Biochemist: A tryptophan on one of the target's strands stands out at this site. The target is a ferrous iron transporter FeoA-like domain-containing protein from Eubacteriales: MKKGPPAHTGYERKGNGGVVMQSLSEVKAGAVCTIKWMFGNPQVMEFMHQHDIREGSTINVFQHGRDSMIIGMNNMRLAIGNEVAERIKV

The starting binder is an antibody Fv: VH: QVQLVQSGAEVKKPGSSVKVSCKASGYTSRFDEIHWVRQAPGQGLEWIGVIKVGYGTAAYNQKFKGRATITADKSTSTAYMELSSLRSEDTAVYYCAREVYLSYDSDDFEVVWGQGTLVTVSS VL: QIQLTQSPSSLSASVGDRVTITCSASSSVSDIYWYQQKPGKAPKAWIYKTSNLASGVPSRFSGSGSGTDYTLTISSLQPEDFATYYCQQNYDVPWTFGGGTKVEIK

Predicted structure:
Amino acid sequence: MKKGPPAHTGYERKGNGGVVMQSLSEVKAGAVCTIKWMFGNPQVMEFMHQHDIREGSTINVFQHGRDSMIIGMNNMRLAIGNEVAERIKV
Amino acid sequence: QVQLVQSGAEVKKPGSSVKVSCKASGYTSRFDEIHWVRQAPGQGLEWIGVIKVGYGTAAYNQKFKGRATITADKSTSTAYMELSSLRSEDTAVYYCAREVYLSYDSDDFEVVWGQGTLVTVSS
Amino acid sequence: QIQLTQSPSSLSASVGDRVTITCSASSSVSDIYWYQQKPGKAPKAWIYKTSNLASGVPSRFSGSGSGTDYTLTISSLQPEDFATYYCQQNYDVPWTFGGGTKVEIK
């Protein structure tokens, strides 16, 4: 999370008809994406921040399981439930 | 229980700005989010944007980008929405709203609304 | 943006009638939320995550649906149910709302 002047994180998108944000749960394994906004239970948000996953983080989607997905960056991997991923916008 | 209390009604002239406040009472977290939604007379609900109160980071509906500014004062648990360059079509009741989770480990929530602030823009 | 279309925009029914309100999304969503709003009042949470009644909501209300098509049903309409009902999605940003359904008691 950035400190300092209020950030204008902009939900607007320039481009031919594309949605700027999609749910992390829809991102295919092998892709790299940048987190734009994280909605969710404050306890879950605290956990994500403790692992340095926050708005502006660039993350990899490593794989999808039945009810979860594995994400991370560099040598860190984290399993998150699909319901959490659905509320993270990339 | 969580309550959201908003500032009082305002009458503004076209071209001016308005700043509406929304104070949260009860439990708060640095990750709490305050949403702003407006409702023109006889019309439906329109989302303006959201702020994370503890961090001050905001996101906006593109329709309001450039005119709306959402801020927060963490020490008073108060969020603010300022709308500039007011026009008559900005006359509306402005609501703040918050997702209140039903337990500490649940993804189930109910939205709690402030009482609303009528902003009237007239010459 | 995901657009929500509510139907009907208004209805008038008798006490005891079964009432069904529909909400159609322009693309698939995970859940729909419903609010009740009485004149001059803020919206109140009514149904969360498609089918769960908010605190204090009478059991005559129910919600269902999936994908793009969702409903709110009142099994036996009561005079206190006079209000406007809005559906809402938070699957995508921005939040969007249906146009509302005004329920009037004959």

Structural biologist: All structures and binding outcomes here are computed, and none has been measured. H: and L: mark the binder's heavy and light chains, target residues have no prefix, and numbering is sequential along each chain.

Biochemist: True or false: relative to the start, H:S29A with H:Y101L would favor binding.

Structural biologist: False; the pair is predicted to disfavor it, so the start stays. H:S29 in CDR-H1 rests against P42. H:Y101 in CDR-H3 covers G40, N41 and P42, hydrogen-bonding to the N41 backbone and to R87. Leucine's side chain cannot make those bonds, but this design has no reliable pose, and neither replacement can be singled out.

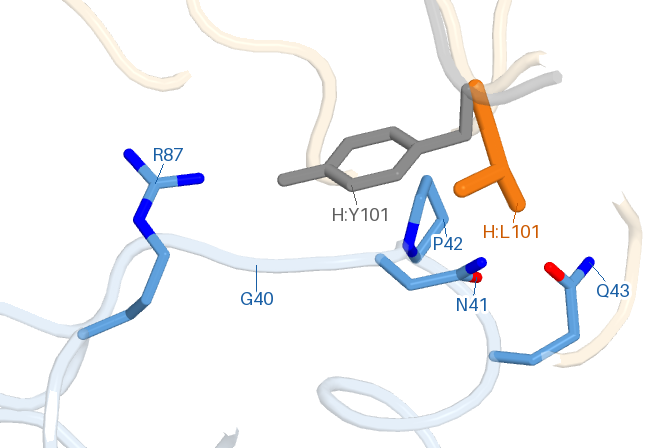
H:Y101L on the earlier pose near G40, N41, P42 and R87, with the old side chain gray, the new orange and target residues blue. Throughout, dashed lines are the polar contacts of just the one model drawn; the discussion ignores those that don't recur across predictions.

Biochemist: Summarize the binding consequence of H:V50W with L:V93Q.

Structural biologist: Reduced predicted binding, so both are dropped. H:V50 in CDR-H2 meets the tryptophan, W37, while L:V93 in CDR-L3 meets M21 and F39. Extra bulk or a polar amide may suit this hydrophobic patch poorly, though the new contacts are uncertain.

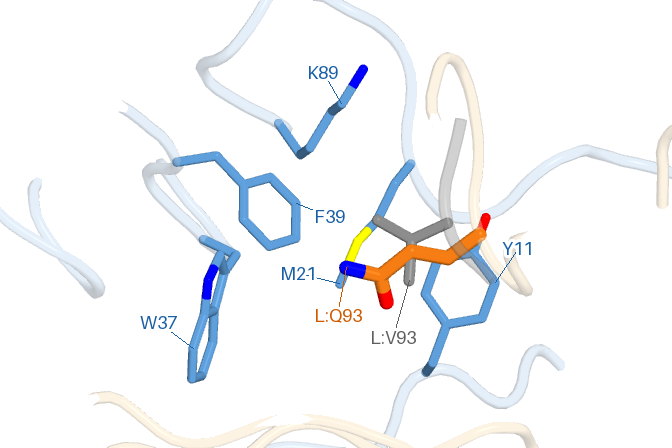
L:V93Q on the earlier pose, near M21, W37 and F39.

Biochemist: Should L:S30R go into affinity maturation?

Structural biologist: It is optional; predicted binding seems unaffected. In CDR-L1, serine only grazes E86, whereas arginine lies against it and forms a salt bridge. The pose shifts, adding a backbone hydrogen bond between L:Q1 and G17, yet the start remains the best design so far.

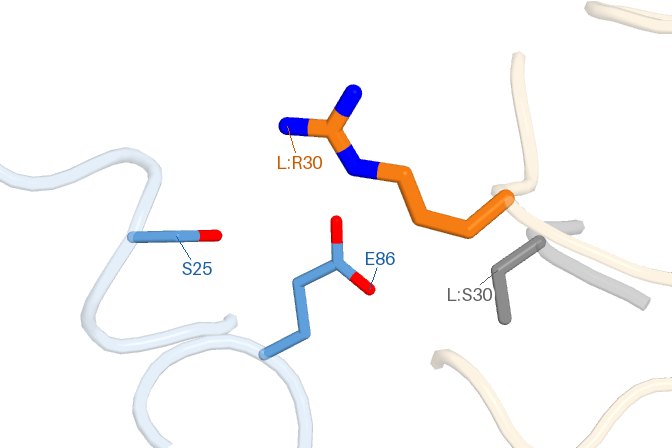
L:S30R beside S25 and E86.

Biochemist: Is H:E99P with L:S30R a neutral change?

Structural biologist: No, it is predicted to be highly beneficial, and both replacements carry forward. L:R30 again pairs with E86. Proline in CDR-H3 gives up the H:E99 salt bridge to R87 and makes no steady contact. In the shifted pose, R87 trades its contacts with H:Y101 and H:F109 for a salt bridge to H:D107 and hydrogen bonds to L:N90. Since L:S30R alone changes little, proline makes the difference in this background, perhaps by reshaping the loop or freeing R87 for other partners.

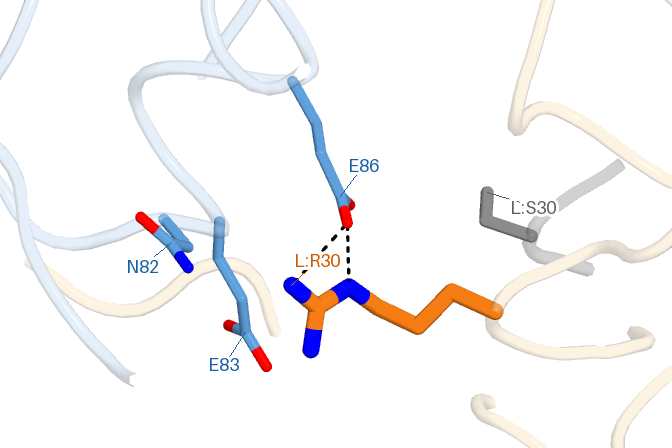
L:S30R beside N82, E83 and E86.

Biochemist: Should L:R30L be considered a downgrade from the best design so far?

Structural biologist: Yes, a predicted downgrade, so arginine stays. Leucine still touches E86 but cannot pair with its charge, suggesting that this salt bridge matters with H:P99 present. The pose also shifts, separating L:D92 from K89 and L:V93 from F39.

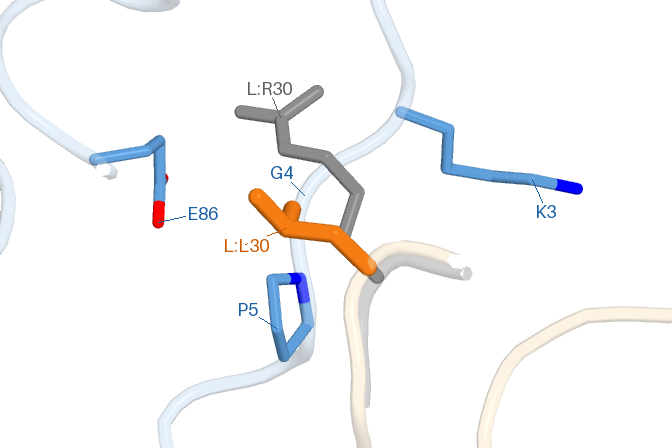
L:R30L near K3, G4, P5 and E86, with the old binder laid onto the new pose.

Biochemist: Would H:E33Q with H:Y101R be worth keeping?

Structural biologist: No, predicted binding declines sharply. H:E33 in CDR-H1 only skims F39 and G40, while H:Y101 lies across G40, N41 and P42. A flexible, charged arginine may substitute poorly for the ring, but the design cannot be placed with confidence, and either replacement could contribute.

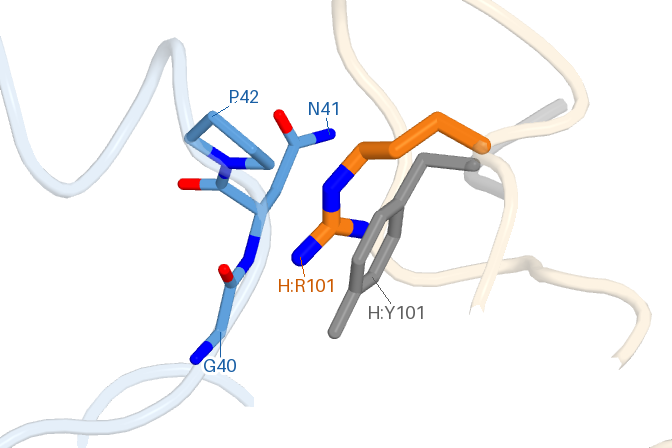
H:Y101R on the earlier pose, near G40, N41 and P42.

Biochemist: True or false: H:F31R would favor binding.

Structural biologist: False; it is predicted to disfavor binding strongly, and phenylalanine stays. This CDR-H1 ring nestles against P42, M45, E46 and H49 on a target helix. Arginine yields no dependable pose despite the nearby E46, so I infer that nonpolar packing matters more here than a possible charge pair.

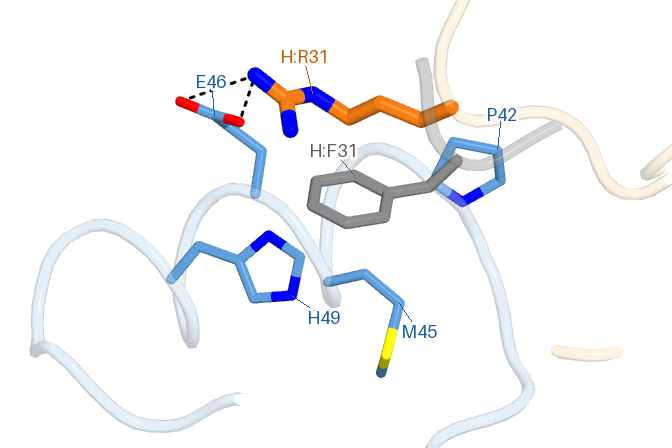
H:F31R beside P42, M45, E46 and H49.

Biochemist: What is the binding consequence of H:F109Y?

Structural biologist: Essentially unaltered in the prediction, so it is not adopted. Either ring at this CDR-H3 position just brushes R87. As the pose shifts, R87 gains a hydrogen bond to H:Y101 but loses those to L:N90, and the L:D92 salt bridge to K89 opens.

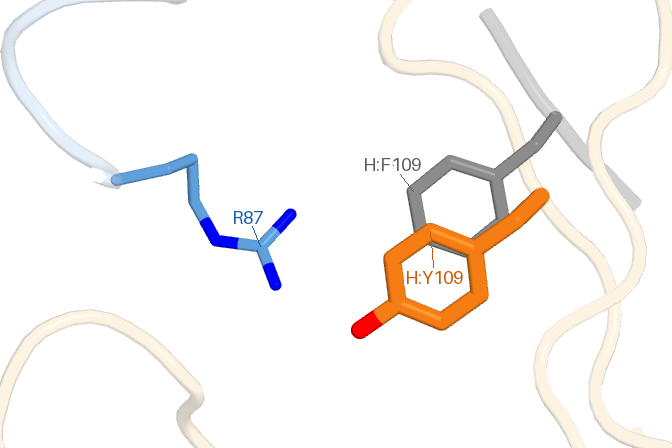
H:F109Y beside R87.

Biochemist: Does H:Y104K belong in affinity maturation?

Structural biologist: It is optional; modeled binding seems unaffected, and tyrosine remains. Both residues at this CDR-H3 position touch Q43 and hydrogen-bond to N41 through their backbone, which may explain the tolerance. The pose shifts, and L:D92 again parts from K89.

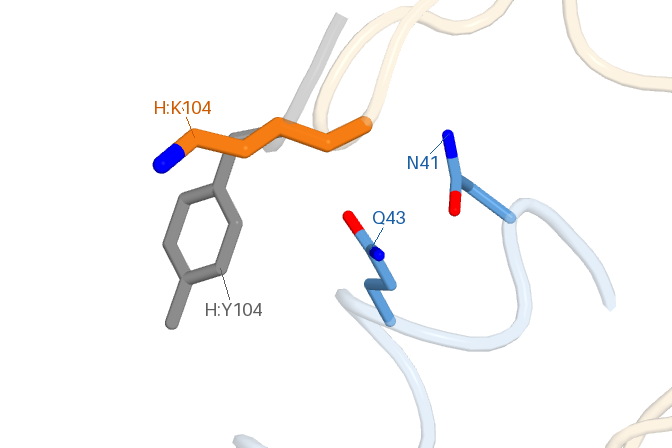
H:Y104K beside N41 and Q43.

Biochemist: Is H:A58L with L:K49N neutral for binding?

Structural biologist: No, the pair is predicted to be detrimental and is set aside. H:A58 in CDR-H2 hardly reaches W37, and leucine does no more. L:K49 in CDR-L2 forms a salt bridge with E83, whereas the shorter, neutral asparagine has no lasting contact. That loss is a plausible cause, but the replacements come together, and the shifted pose also draws L:V93 off F39.

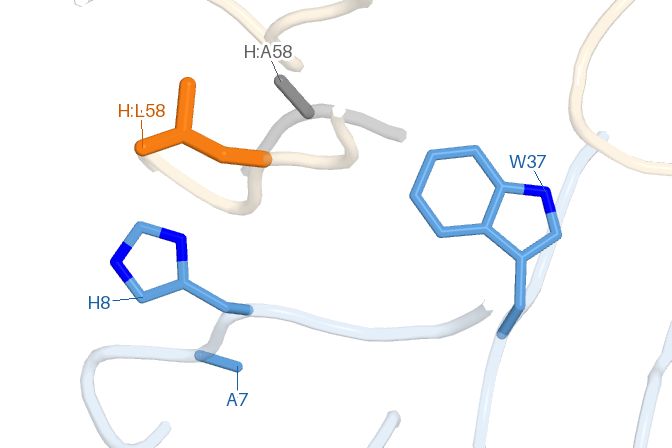
H:A58L beside A7, H8 and W37.

Biochemist: Would H:Y101R with L:Y33V be a downgrade?

Structural biologist: Yes, a computed downgrade, so neither is kept. Arginine retains N41 and P42 but loses G40, and valine in CDR-L1 loses the faint contact of L:Y33 with R87. The shifted pose adds hydrogen bonds to H49 and E55 but breaks those from the H:S103 and H:Y104 backbones to N41. A disturbed CDR-H3 may be responsible, though neither replacement is isolated.

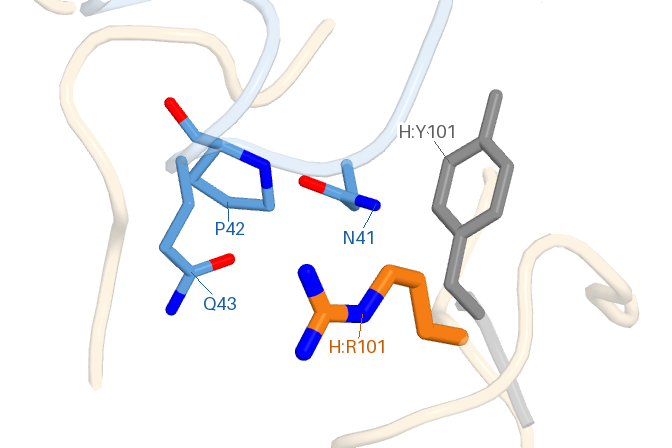
H:Y101R near N41, P42 and Q43, with the old binder laid onto the new pose.

Biochemist: If H:S29I and L:D92E were adopted, would they be worth keeping?

Structural biologist: No, predicted binding falls steeply. Isoleucine meets P42 as serine does, the pose shifts, and glutamate in CDR-L3 loses aspartate's salt bridge to K89. Other designs lose that bridge without penalty, so the contacts do not explain so large a drop.

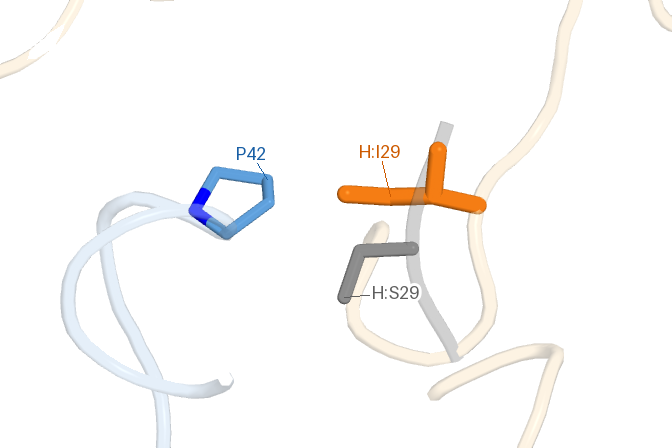
H:S29I near P42, with the old binder laid onto the new pose.

Biochemist: True or false: H:Y104T would favor binding.

Structural biologist: False; binding is expected to be unaffected, and the best design so far stands. Despite a shifted pose, threonine preserves the Q43 contact and the backbone hydrogen bond to N41. As with lysine, the ring appears dispensable.

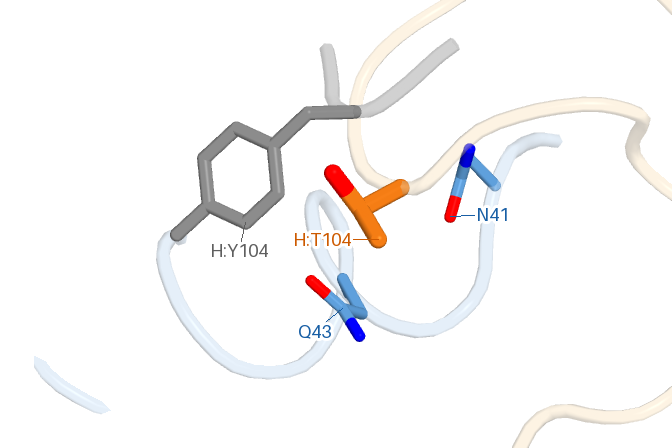
H:Y104T beside N41 and Q43.

Biochemist: Summarize the effect of H:Y101A.

Structural biologist: Greatly reduced predicted binding, so tyrosine stays. Alanine reaches P42 but no longer G40 or N41. The pose shifts, H:S29 leaves P42, and the H:S103 and H:Y104 backbones release N41. This design isolates the position and suggests that the ring both covers the target loop and supports neighboring contacts.

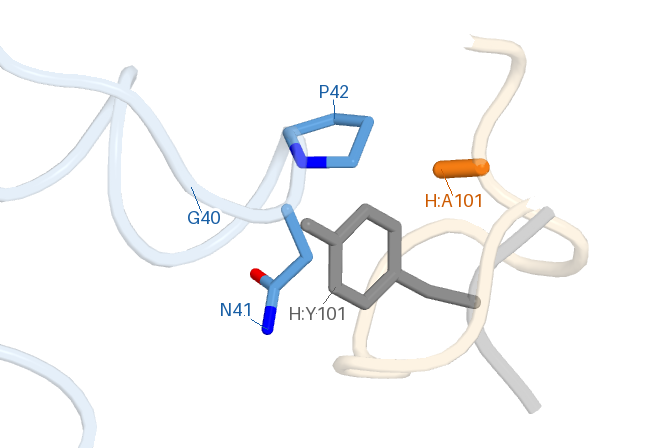
H:Y101A beside G40, N41 and P42.

Biochemist: Should H:A59I go into affinity maturation?

Structural biologist: Yes; it seems to boost predicted binding and carries forward. Alanine in CDR-H2 touches W37, while isoleucine also reaches F39, probably filling out the hydrophobic contact. The shifted pose brings H:Y55 against E55 and adds a hydrogen bond from the H:T57 backbone to W37, although L:D92 loses K89.

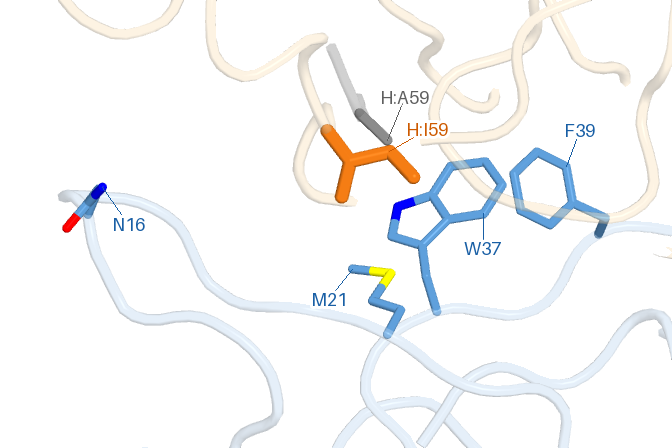
H:A59I beside M21, W37 and F39.

Biochemist: Which design is best overall?

Structural biologist: The one carrying H:A59I, H:E99P and L:S30R. It is predicted to bind far better than the start, with moderate confidence in its interface: VH: QVQLVQSGAEVKKPGSSVKVSCKASGYTSRFDEIHWVRQAPGQGLEWIGVIKVGYGTAIYNQKFKGRATITADKSTSTAYMELSSLRSEDTAVYYCARPVYLSYDSDDFEVVWGQGTLVTVSS VL: QIQLTQSPSSLSASVGDRVTITCSASSSVRDIYWYQQKPGKAPKAWIYKTSNLASGVPSRFSGSGSGTDYTLTISSLQPEDFATYYCQQNYDVPWTFGGGTKVEIK

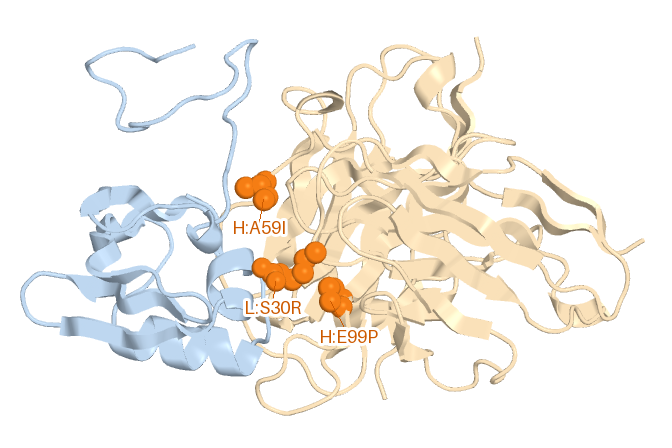
The whole final complex, with the target pale blue, the binder pale orange and side chains that differ from the start as orange spheres.

Biochemist: What does this target want from a binder?

Structural biologist: The predictions favor aromatic rings at H:F31, against the helix from P42 to H49, and at H:Y101, across G40, N41 and P42. They favor branched hydrophobic side chains at H:V50, H:I59 and L:V93 for the patch of M21, W37 and F39.

On the charged helix, they favor L:R30 opposite E86 and probably L:K49 opposite E83. Alongside L:R30 they prefer H:P99, with R87 held by H:D107 and L:N90. H:Y104 tolerates lysine or threonine, apparently because its backbone makes the bond to N41.

They argue against arginine at H:F31, shrinking H:Y101 to alanine and exchanging L:R30 for leucine. Bulk at H:V50, polarity at L:V93, and H:S29I with L:D92E also look unfavorable, though that evidence comes only from paired replacements.